Q: The target is a DUF4258 domain-containing protein from Actinoalloteichus, possibly a single domain of it: MSVTEVVEQLRQAHALLTVAREATIVAEAAISEGREIFDHATTGSVWPQVPEIRRLGQEAGDDVRLAHNAMIQAQQIIDDYCHTIAGHSAAGPETTPGTTTGPTARPAETAPSSTVDMTSKESDATDHRTHYAEWIGERERAGVVIRPKNVTRMTRMPNGRIVWIEEKNPDGGQDHILDDDRIDEFRRMGVPEEDIMDLVFTALDRGTVVGYSGKDRPVYEVVFKGERRRVAITVMWTGIIIGAHPISRKRKLRTRLHRS

The starting binder is this nanobody: QVQLVESGGGLVQAGGSLRLSCAASGRTSRIKAAGWFRQAPGKEREFVAVVLWSTGGTDYAHSVKGRFTISRDNAKNTVYLQMNSLKPEDTAVYYCAVESRIGRDELTTYWGQGTQVTVSS

Here is the predicted structure of the unmutated complex.
Amino acid sequence: MSVTEVVEQLRQAHALLTVAREATIVAEAAISEGREIFDHATTGSVWPQVPEIRRLGQEAGDDVRLAHNAMIQAQQIIDDYCHTIAGHSAAGPETTPGTTTGPTARPAETAPSSTVDMTSKESDATDHRTHYAEWIGERERAGVVIRPKNVTRMTRMPNGRIVWIEEKNPDGGQDHILDDDRIDEFRRMGVPEEDIMDLVFTALDRGTVVGYSGKDRPVYEVVFKGERRRVAITVMWTGIIIGAHPISRKRKLRTRLHRS
Amino acid sequence: QVQLVESGGGLVQAGGSLRLSCAASGRTSRIKAAGWFRQAPGKEREFVAVVLWSTGGTDYAHSVKGRFTISRDNAKNTVYLQMNSLKPEDTAVYYCAVESRIGRDELTTYWGQGTQVTVSS
């Protein structure tokens, strides 16, 4: 039997185990519901079979869970074997669910509405630190490494996600975005140096992802100072912004994320 | 390239516990964070937990905080999710994912195939 024929038969077995696993989910739910109904109906009963029926119900539930878990283990063994002989799983080709990269923002208190026009100036953070202090604290309580003295700008996006940028960060951020080559790129596209950070944060706040550059770098499109601008912005799962660069509106973009 | 293999899913009664594992292989030296996401039928994939590779810092979705614990074993390139006090609403396919840095300002996410967790009432 060829490797191809073996893999095809193992895919069949794997698929049947999936069907059987789904049946055990239905069975376990029915056993649990039936046990609840029996327990409720027999509250205070002195019928001598009640304890025995409760025990048998528990054992039936336990046995179904054991069978379910055994089928998962069998499927894992089949997948491992198929990888050994052919380099792919028996579950067949699979499209990754969802299109979102990285974590969604945590549930949080209602994000404050920004009333400050961020396009008009760089601020000393003194008056803004009340908002930043709360957001920095939230990041720190989540175990995120943040350097408060280096935070130059921070906001909460409409989806609740906190994003920020740091200066003097060797892993990227403001100094990388504002290096001479990048400033020149933005300037050639009509964005002067003093507007770059406003554009980046406006894009994160109000922009729409219109495609991807490189492997997974999202490209935001936003109207900024009357012009449609595209900017690729790299944000780590933590919320730290590590890079940005302008994208020409003429550039053709991939509209779906790369798969693994 | 990074490959991820999840294990440890199963069927468990409400109030029970499971421990998920995710073994990473390939070019793991560029991993910056690892995490767990989940997708219930008919719902969008949602964040569950993350651990930062260099610091060990962790973060959790509000719905699982206090019940779930993410951890890592750098020697084994493995990420764990300990799930305690499980509820029926935790039923989902759980995906392991890693964020890797592939360039100066370029990231990518690698995803596992997923492992089913089912919690009966």
């Amino acid at each position: 039997m060829s490797v191809t024929e073996v893999v095809e038969q193992l895919r069949q077995a794997h698929a049947l185990l999936t069907v059987a696993r789904e049946a055990t989910i239905v069975a376990e739910a029915a056993i649990s519901e039936g046990r609840e109904i029996f327990d409720h109906a027999t509250t205070g009963s002195v019928w001598p079979q009640v304890p025995e029926i409760r025990r048998l119900g528990q054992e039936a539930g336990d046995d179904v869970r054991l069978a379910h878990n055994a089928m998962i283990q069998a499927q894992q063994i089949i997948d491992d074997y198929c990888h050994t002989i052919a380099g792919h799983s028996a579950a067949g080709p699979e499209t990754t669910p969802g299109t979102t990269t990285g974590p969604t923002a945590r549930p949080a208190e209602t994000a404050p509405s920004s009333t400050v026009d961020m396009t008009s100036k760089e601020s000393d953070a003194t008056d803004h630190r009340t908002h930043y202090a709360e957001w920095i604290g939230e990041r720190e309580r989540a175990g995120v490494v943040i350097r408060p003295k280096n935070v130059t700008r921070m906001t909460r996006m409409p989806n609740g996600r906190i994003v920020w940028i740091e200066e003097k960060n060797p892993d990227g951020g403001q100094d990388h975005i504002l290096d001479d080559d990048r400033i020149d790129e933005f300037r050639r596209m009509g964005v002067p140096e003093e507007d770059i950070m406003d554009l980046v944060f406006t894009a994160l706040d109000r922009g729409t992802v219109v495609g991807y550059s490189g492997k997974d770098r999202p490209v935001y499109e936003v109207v900024f100072k009357g012009e449609r601008r595209r900017v690729a912005i790299t944000v780590m799962w933590t919320g730290i912004i590590i890079g940005a660069h302008p994208i020409s509106r003429k550039r053709k973009l991939r509209t779906r994320l790369h798969r693994s | 390239q990074v490959q991820l293999v999840e294990s440890g899913g199963g069927l468990v009664q409400a109030g029970g516990s499971l421990r998920l594992s995710c073994a990473a292989s390939g070019r793991t030296s560029r991993i910056k964070a690892a995490g767990w996401f989940r997708q219930a039928p008919g719902k969008e994939r949602e964040f569950v937990a993350v651990v930062l590779w260099s610091t060990g810092g962790t973060d959790y979705a509000h719905s699982v905080k206090g019940r779930f614990t993410i951890s890592r074993d750098n020697a084994k390139n493995t990420v764990y999710l300990q799930m305690n006090s499980l509820k029926p609403e935790d039923t989902a396919v759980y995906y392991c994912a890693v964020e890797s840095r592939i360039g100066r300002d370029e990231l990518t996410t690698y995803w596992g195939q997923g492992t089913q967790v089912t919690v009966s009432s």

How does it sit?

A: Mainly on CDR3, which spans the target's His176, Arg182, Lys215 to Arg217, and Thr234 to Trp237. CDR1 and CDR2 also meet Trp237, and the framework touches the target's N-terminal region. Numbering is sequential along each chain, not by an antibody scheme. All structures and outcomes here are computed, not measured in experiments.

Q: What does K32H+G35A+G57W do? In CDR1, Lys32 rests on the target's Met236 and Gly35 grazes Trp237, while Gly57 in CDR2 grazes Gly143.

A: It ranks far worse than the start, which remains the baseline. His32 keeps Met236, Ala35 meets Trp237, and Trp57 lies against Ala142 and Gly143, hydrogen-bonding to the Ala142 backbone. The binder shifts, though, and its Val50 loses Trp237. The added bulk may displace it, but no single mutation can be blamed.

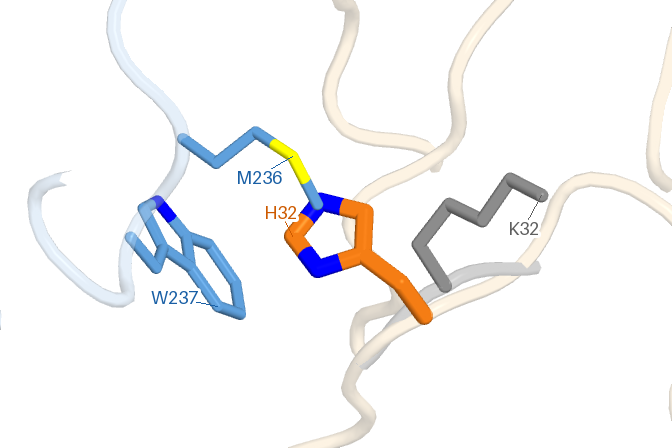
K32H beside the target's Met236 and Trp237, with the old side chain gray, the new one orange and target residues blue. Only one of the repeated predictions is pictured each time, with dashes for its possible hydrogen bonds; the text counts only contacts that most of the models share.

Q: And R101Q+D105S+T108S in CDR3? Arg101 hydrogen-bonds to the target's Asp171 backbone, Asp105 forms salt bridges with Arg182 and Arg217, and Thr108 hydrogen-bonds to Asp216.

A: The modelled interface deteriorates. Gln101 preserves the Asp171 contacts, but neutral Ser105 cannot form salt bridges, and both Ser108 and the binder's Thr109 lose their bonds to Asp216. These polar losses probably contribute.

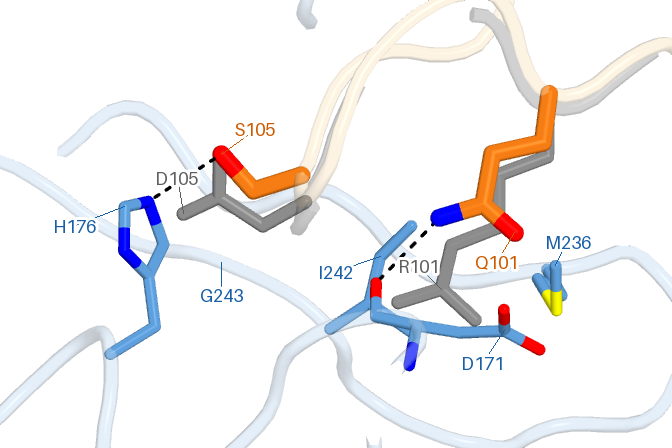
D105S and R101Q with the target's Asp171, His176 and Ile242.

Q: What about G57L+L107M+Y110N? Besides Gly57, it replaces CDR3's Leu107, nestled against the target's Thr234, Met236 and Ile242, and Tyr110, which only brushes Ser260.

A: The predicted effect is strongly negative. The variant has no reliable placement on the target, so contacts cannot explain the result.

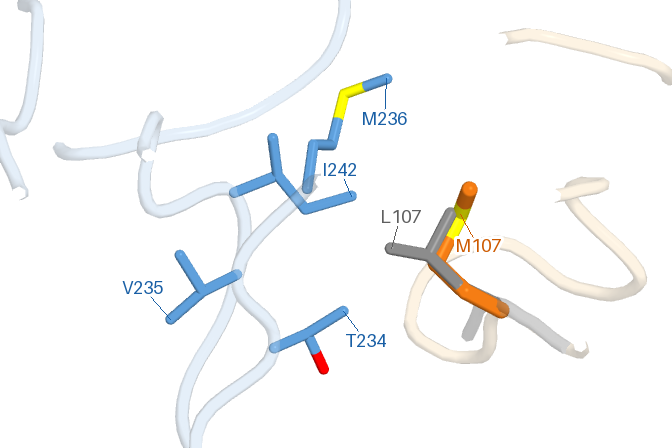
L107M, overlaid on the baseline's pose, near the target's Thr234, Met236 and Ile242.

Q: How does L52E+E99Q+R104P fare? Leu52 in CDR2 touches the target's Val144 and Thr238. In CDR3, Glu99 hydrogen-bonds to Trp237, and Arg104 to His176.

A: It ranks better and becomes the baseline. Glu52 retains leucine's contacts and adds a hydrogen bond to the Val145 backbone. Gln99 bonds to the backbone of both Val235 and Trp237, while Pro104 gives up the His176 bond. The new backbone bonds may outweigh that loss, though this variant cannot apportion the credit.

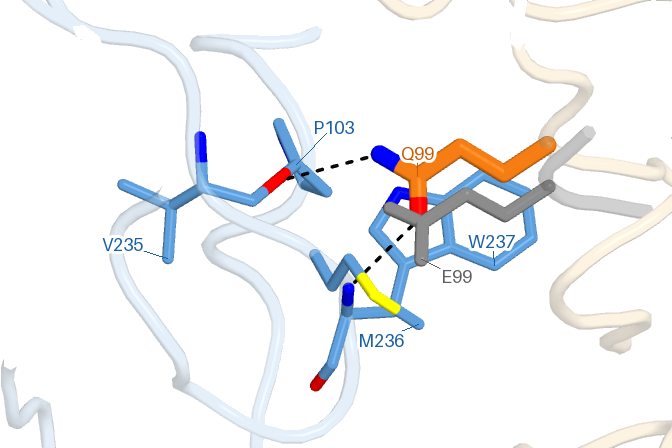
E99Q with the target's Val235, Met236 and Trp237.

Q: In this baseline, CDR2's Asp59 forms a salt bridge with the target's Arg139. What happens with D59N?

A: It is predicted to weaken binding greatly. Asn59 hardly reaches Arg139, and the binder moves. Asparagine has nearly aspartate's shape, so the missing charge is the likely cause.

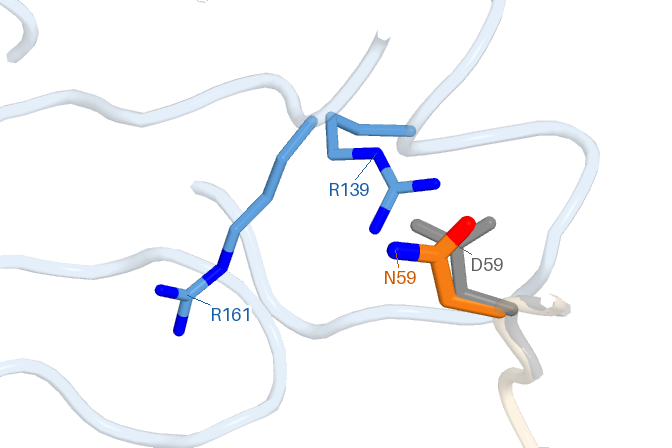
D59N near the target's Arg139 and Arg161.

Q: And E106D? Glu106 in CDR3 pairs with the target's Arg217 and hydrogen-bonds to the Lys215 backbone.

A: The modelled interface improves, and Asp106 is carried forward. It keeps the Arg217 salt bridge and hydrogen-bonds to Thr234 instead. As the binder resettles, its Lys32 pairs with Asp171, and its Asp105 gains Ile242 while losing bonds to His176 and Arg217. The shorter acid may seat the loop more snugly.

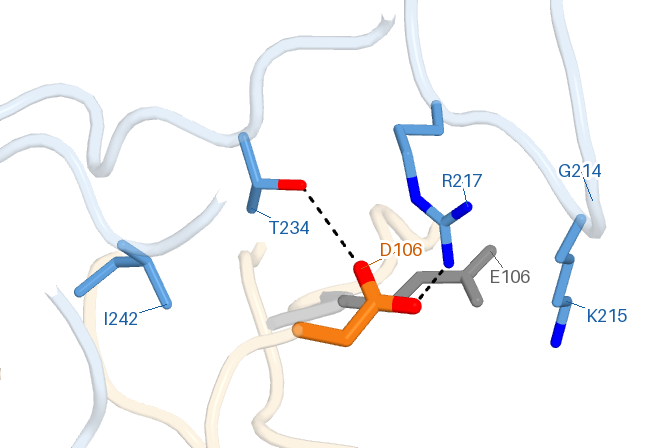
E106D among the target's Lys215, Arg217 and Thr234.

Q: What comes of D59T+D105T+T109K? Asp59 now pairs with the target's Arg139 and Arg161, and Asp105 with Arg182. CDR3's Thr109 touches Trp237 and bonds to Asp216 through its backbone.

A: This variant ranks worse. Lys109 gains a salt bridge with Asp216, but Thr59 manages only a hydrogen bond to Arg139, and Thr105 loses Arg182. Removing both acids apparently costs more than the lysine returns.

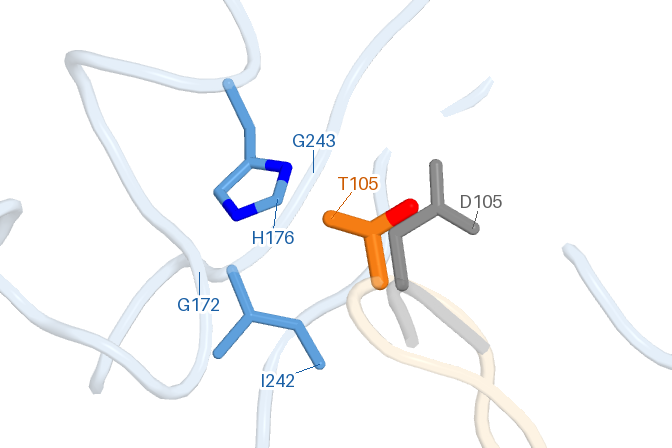
D105T with the target's His176, Ile242 and Gly243.

Q: Consider P104R+L107I+T109D. Pro104 leans on the target's His176 and shares a backbone hydrogen bond with Gly172, Leu107 touches Thr234 and Met236, and Thr109 lies by Asp216 and Trp237.

A: It is predicted to be strongly deleterious. Ile107 and Asp109 keep their predecessors' contacts, but Arg104 loses Gly172 and only skims His176, and the binder's Glu52 loses Val144 and its bond to Val145. Losing proline's rigidity or placing an acid near Asp216 could each hurt, but neither is isolated.

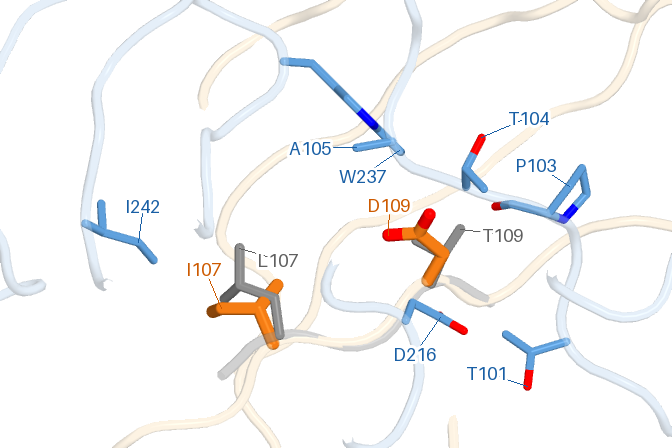
T109D and L107I with the target's Asp216, Trp237 and Ile242.

Q: What about D105E alone? Asp105 sits against the target's His176 and Ile242 and pairs with Arg182.

A: The predicted effect is negative. Glu105 keeps Arg182 and hydrogen-bonds to His176, but leaves Ile242, and the binder's Lys32 loses Asp171. In this baseline, the extra length seems to nudge the binder out of place.

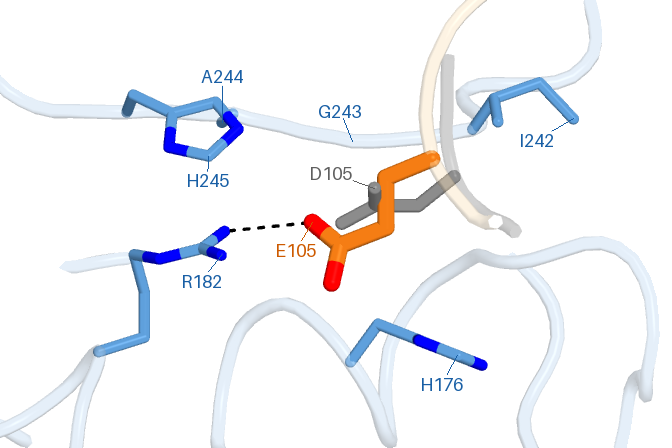
D105E beside the target's His176, Arg182 and Ile242.

Q: And T108S alone? Thr108 lies against the target's Lys215 and hydrogen-bonds to Asp216.

A: It ranks worse. Ser108 retains the hydroxyl yet makes only faint contact with either residue. Threonine's methyl group probably supplies packing and helps orient that hydroxyl.

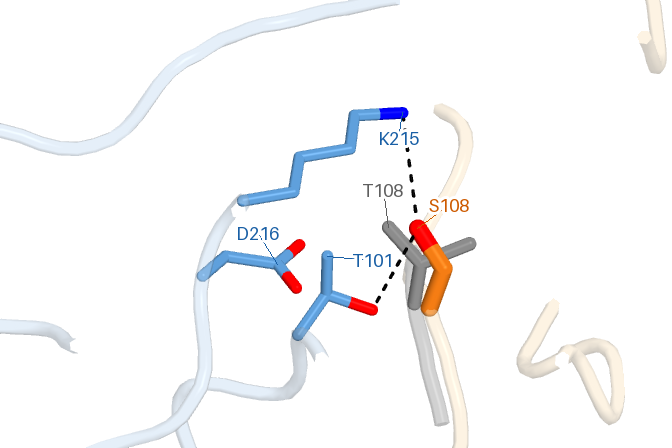
T108S next to the target's Lys215 and Asp216.

Q: What does L107I do by itself, where leucine meets the target's Thr234 and Met236?

A: The modelled interface deteriorates sharply. Ile107 keeps both and adds Ile242, but the binder's Asp105 loses Ile242 and its Gln99 loses the Val235 backbone bond. Branching nearer the backbone may disturb these neighbours in this version of the loop.

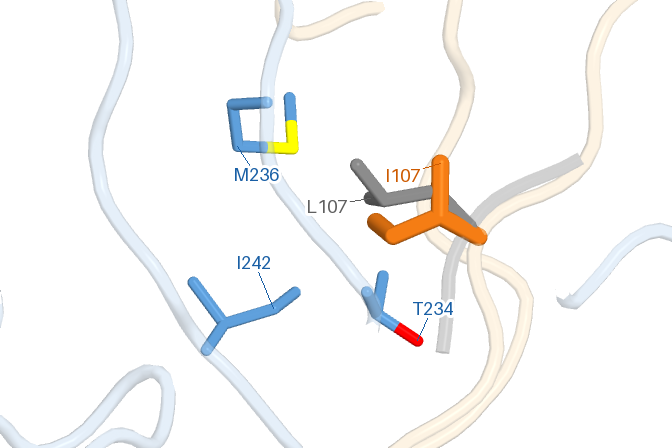
L107I against the target's Thr234, Met236 and Ile242.

Q: How about V50L+G57L+A97V? Val50 in CDR2 and Ala97 in CDR3 both touch the target's Trp237, and Gly57 skims Ala142 to Val144.

A: It ranks far worse, and no dependable pose emerges. All three side chains grow, so crowding is plausible, but there are no contacts to confirm it.

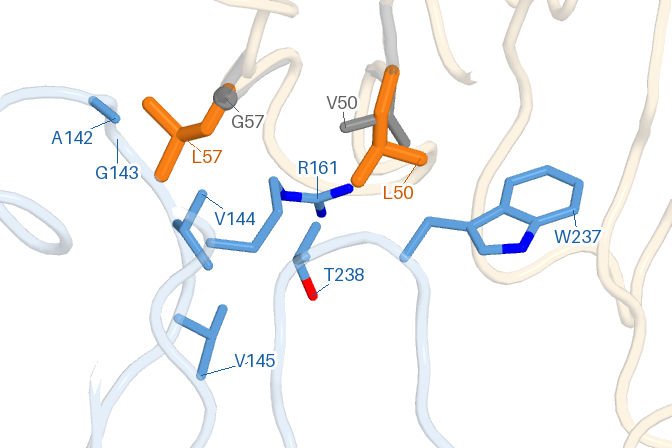
G57L and V50L, overlaid on the baseline's pose, near the target's Ala142 to Val145 and Trp237.

Q: Q99E restores the starting residue where Gln99 bonds to the target's Val235 and Trp237 backbone. What follows?

A: A large predicted weakening of binding. Glu99 still bonds to Trp237 but not Val235, and the binder's Lys32 loses Asp171. Glutamine's amide can donate a hydrogen bond to a backbone carbonyl, whereas a carboxylate cannot. This suggests that E99Q contributed to the earlier gain.

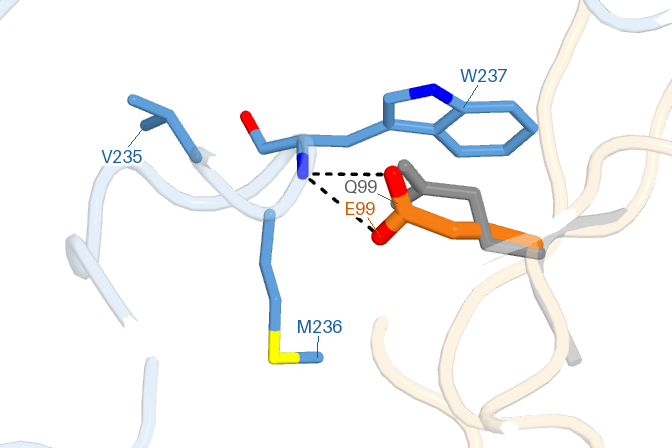
Q99E with the target's Val235, Met236 and Trp237.

Q: And G57Y+D106Y+T109K? Gly57 is near the target's Gly143, Asp106 engages Arg217 and Thr234, and Thr109 meets Asp216 and Trp237.

A: The predicted effect is strongly negative, with no trustworthy arrangement of the complex. Tyr106 removes a paired charge and Tyr57 adds bulk, but the cause is unresolved.

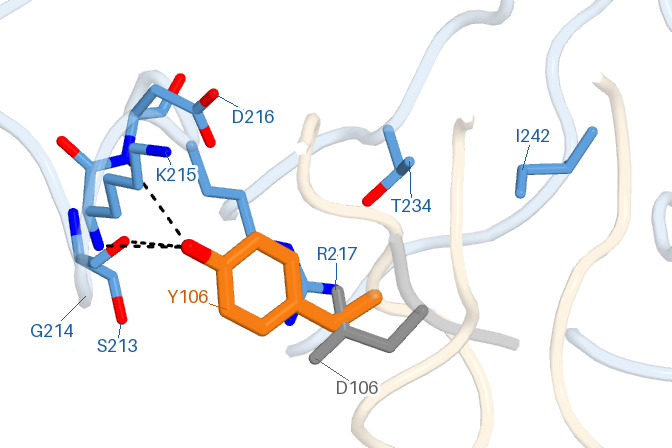
D106Y near the target's Lys215, Arg217 and Thr234.

Q: What about R101S+D105E+L107I? Arg101 touches the target's Asp171, Asp105 pairs with Arg182, and Leu107 rests on Thr234 and Met236.

A: It ranks better and becomes the baseline, although D105E and L107I were each deleterious alone. Ser101 makes no steady contact. Glu105 keeps Arg182, meets His176 and Gly243, and forms a backbone-to-backbone bond with Asp171, while Ile107 adds Ile242. The binder's Trp111 gains a backbone bond to Ser260, though its Lys32, Asp106 and Thr108 lose their bonds to Asp171, Arg217 and Asp216, respectively. Removing the long arginine may let the loop accommodate the other two mutations, but R101S is never tested alone.

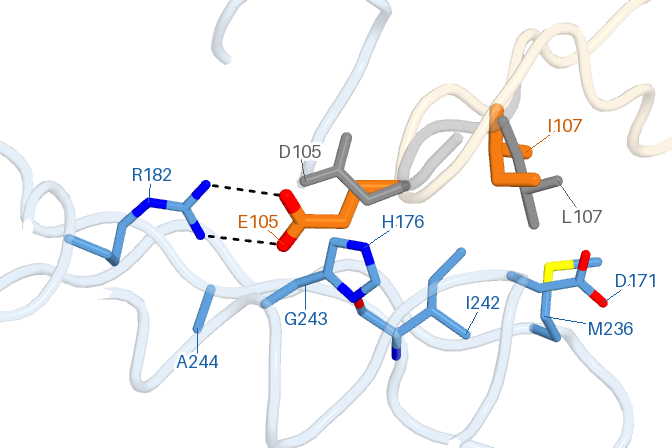
D105E and L107I with the target's Asp171, His176, Arg182 and Ile242.

Q: Which design is best overall?

A: That last variant, which ranks far better than the start and has a confidently predicted interface. It carries L52E+E99Q+R101S+R104P+D105E+E106D+L107I.

Its sequence is: QVQLVESGGGLVQAGGSLRLSCAASGRTSRIKAAGWFRQAPGKEREFVAVVEWSTGGTDYAHSVKGRFTISRDNAKNTVYLQMNSLKPEDTAVYYCAVQSSIGPEDITTYWGQGTQVTVSS

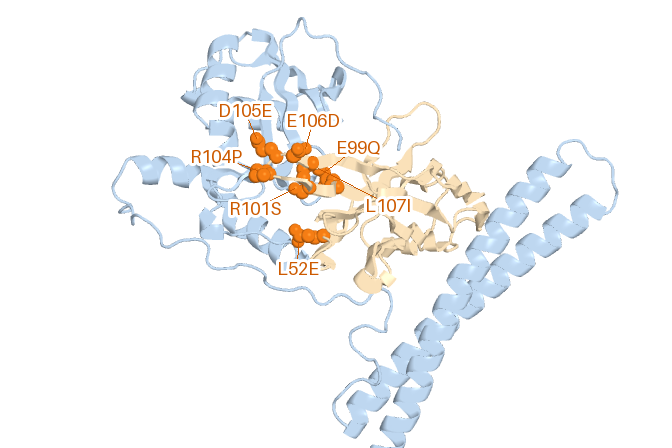
The final complex, target pale blue and binder pale orange, with side chains that differ from the start as orange spheres.

Q: What does this target want from a binder?

A: The predictions favor acids facing its basic residues: Asp59 for the target's Arg139 and Arg161, an acid at 105 for Arg182, and the short Asp106 for Arg217 or, in the final design, Lys215. They also favor hydrogen bonds to its backbone, from Gln99 to Val235 and Trp237 and, less certainly, from Glu52 to Val145.

The binder's Phe37, Val50, Ala97 and Thr109 surround the target's Trp237, Pro104 rests on His176, and an aliphatic residue at 107 covers Thr234, Met236 and Ile242. Glu105 and Ile107 are favored only together and alongside Ser101.

The predictions argue against neutralizing position 59, charging position 99 or trimming Thr108 to serine. Large residues at 57 also look risky: every variant with one ranks far worse, though each carries other mutations too.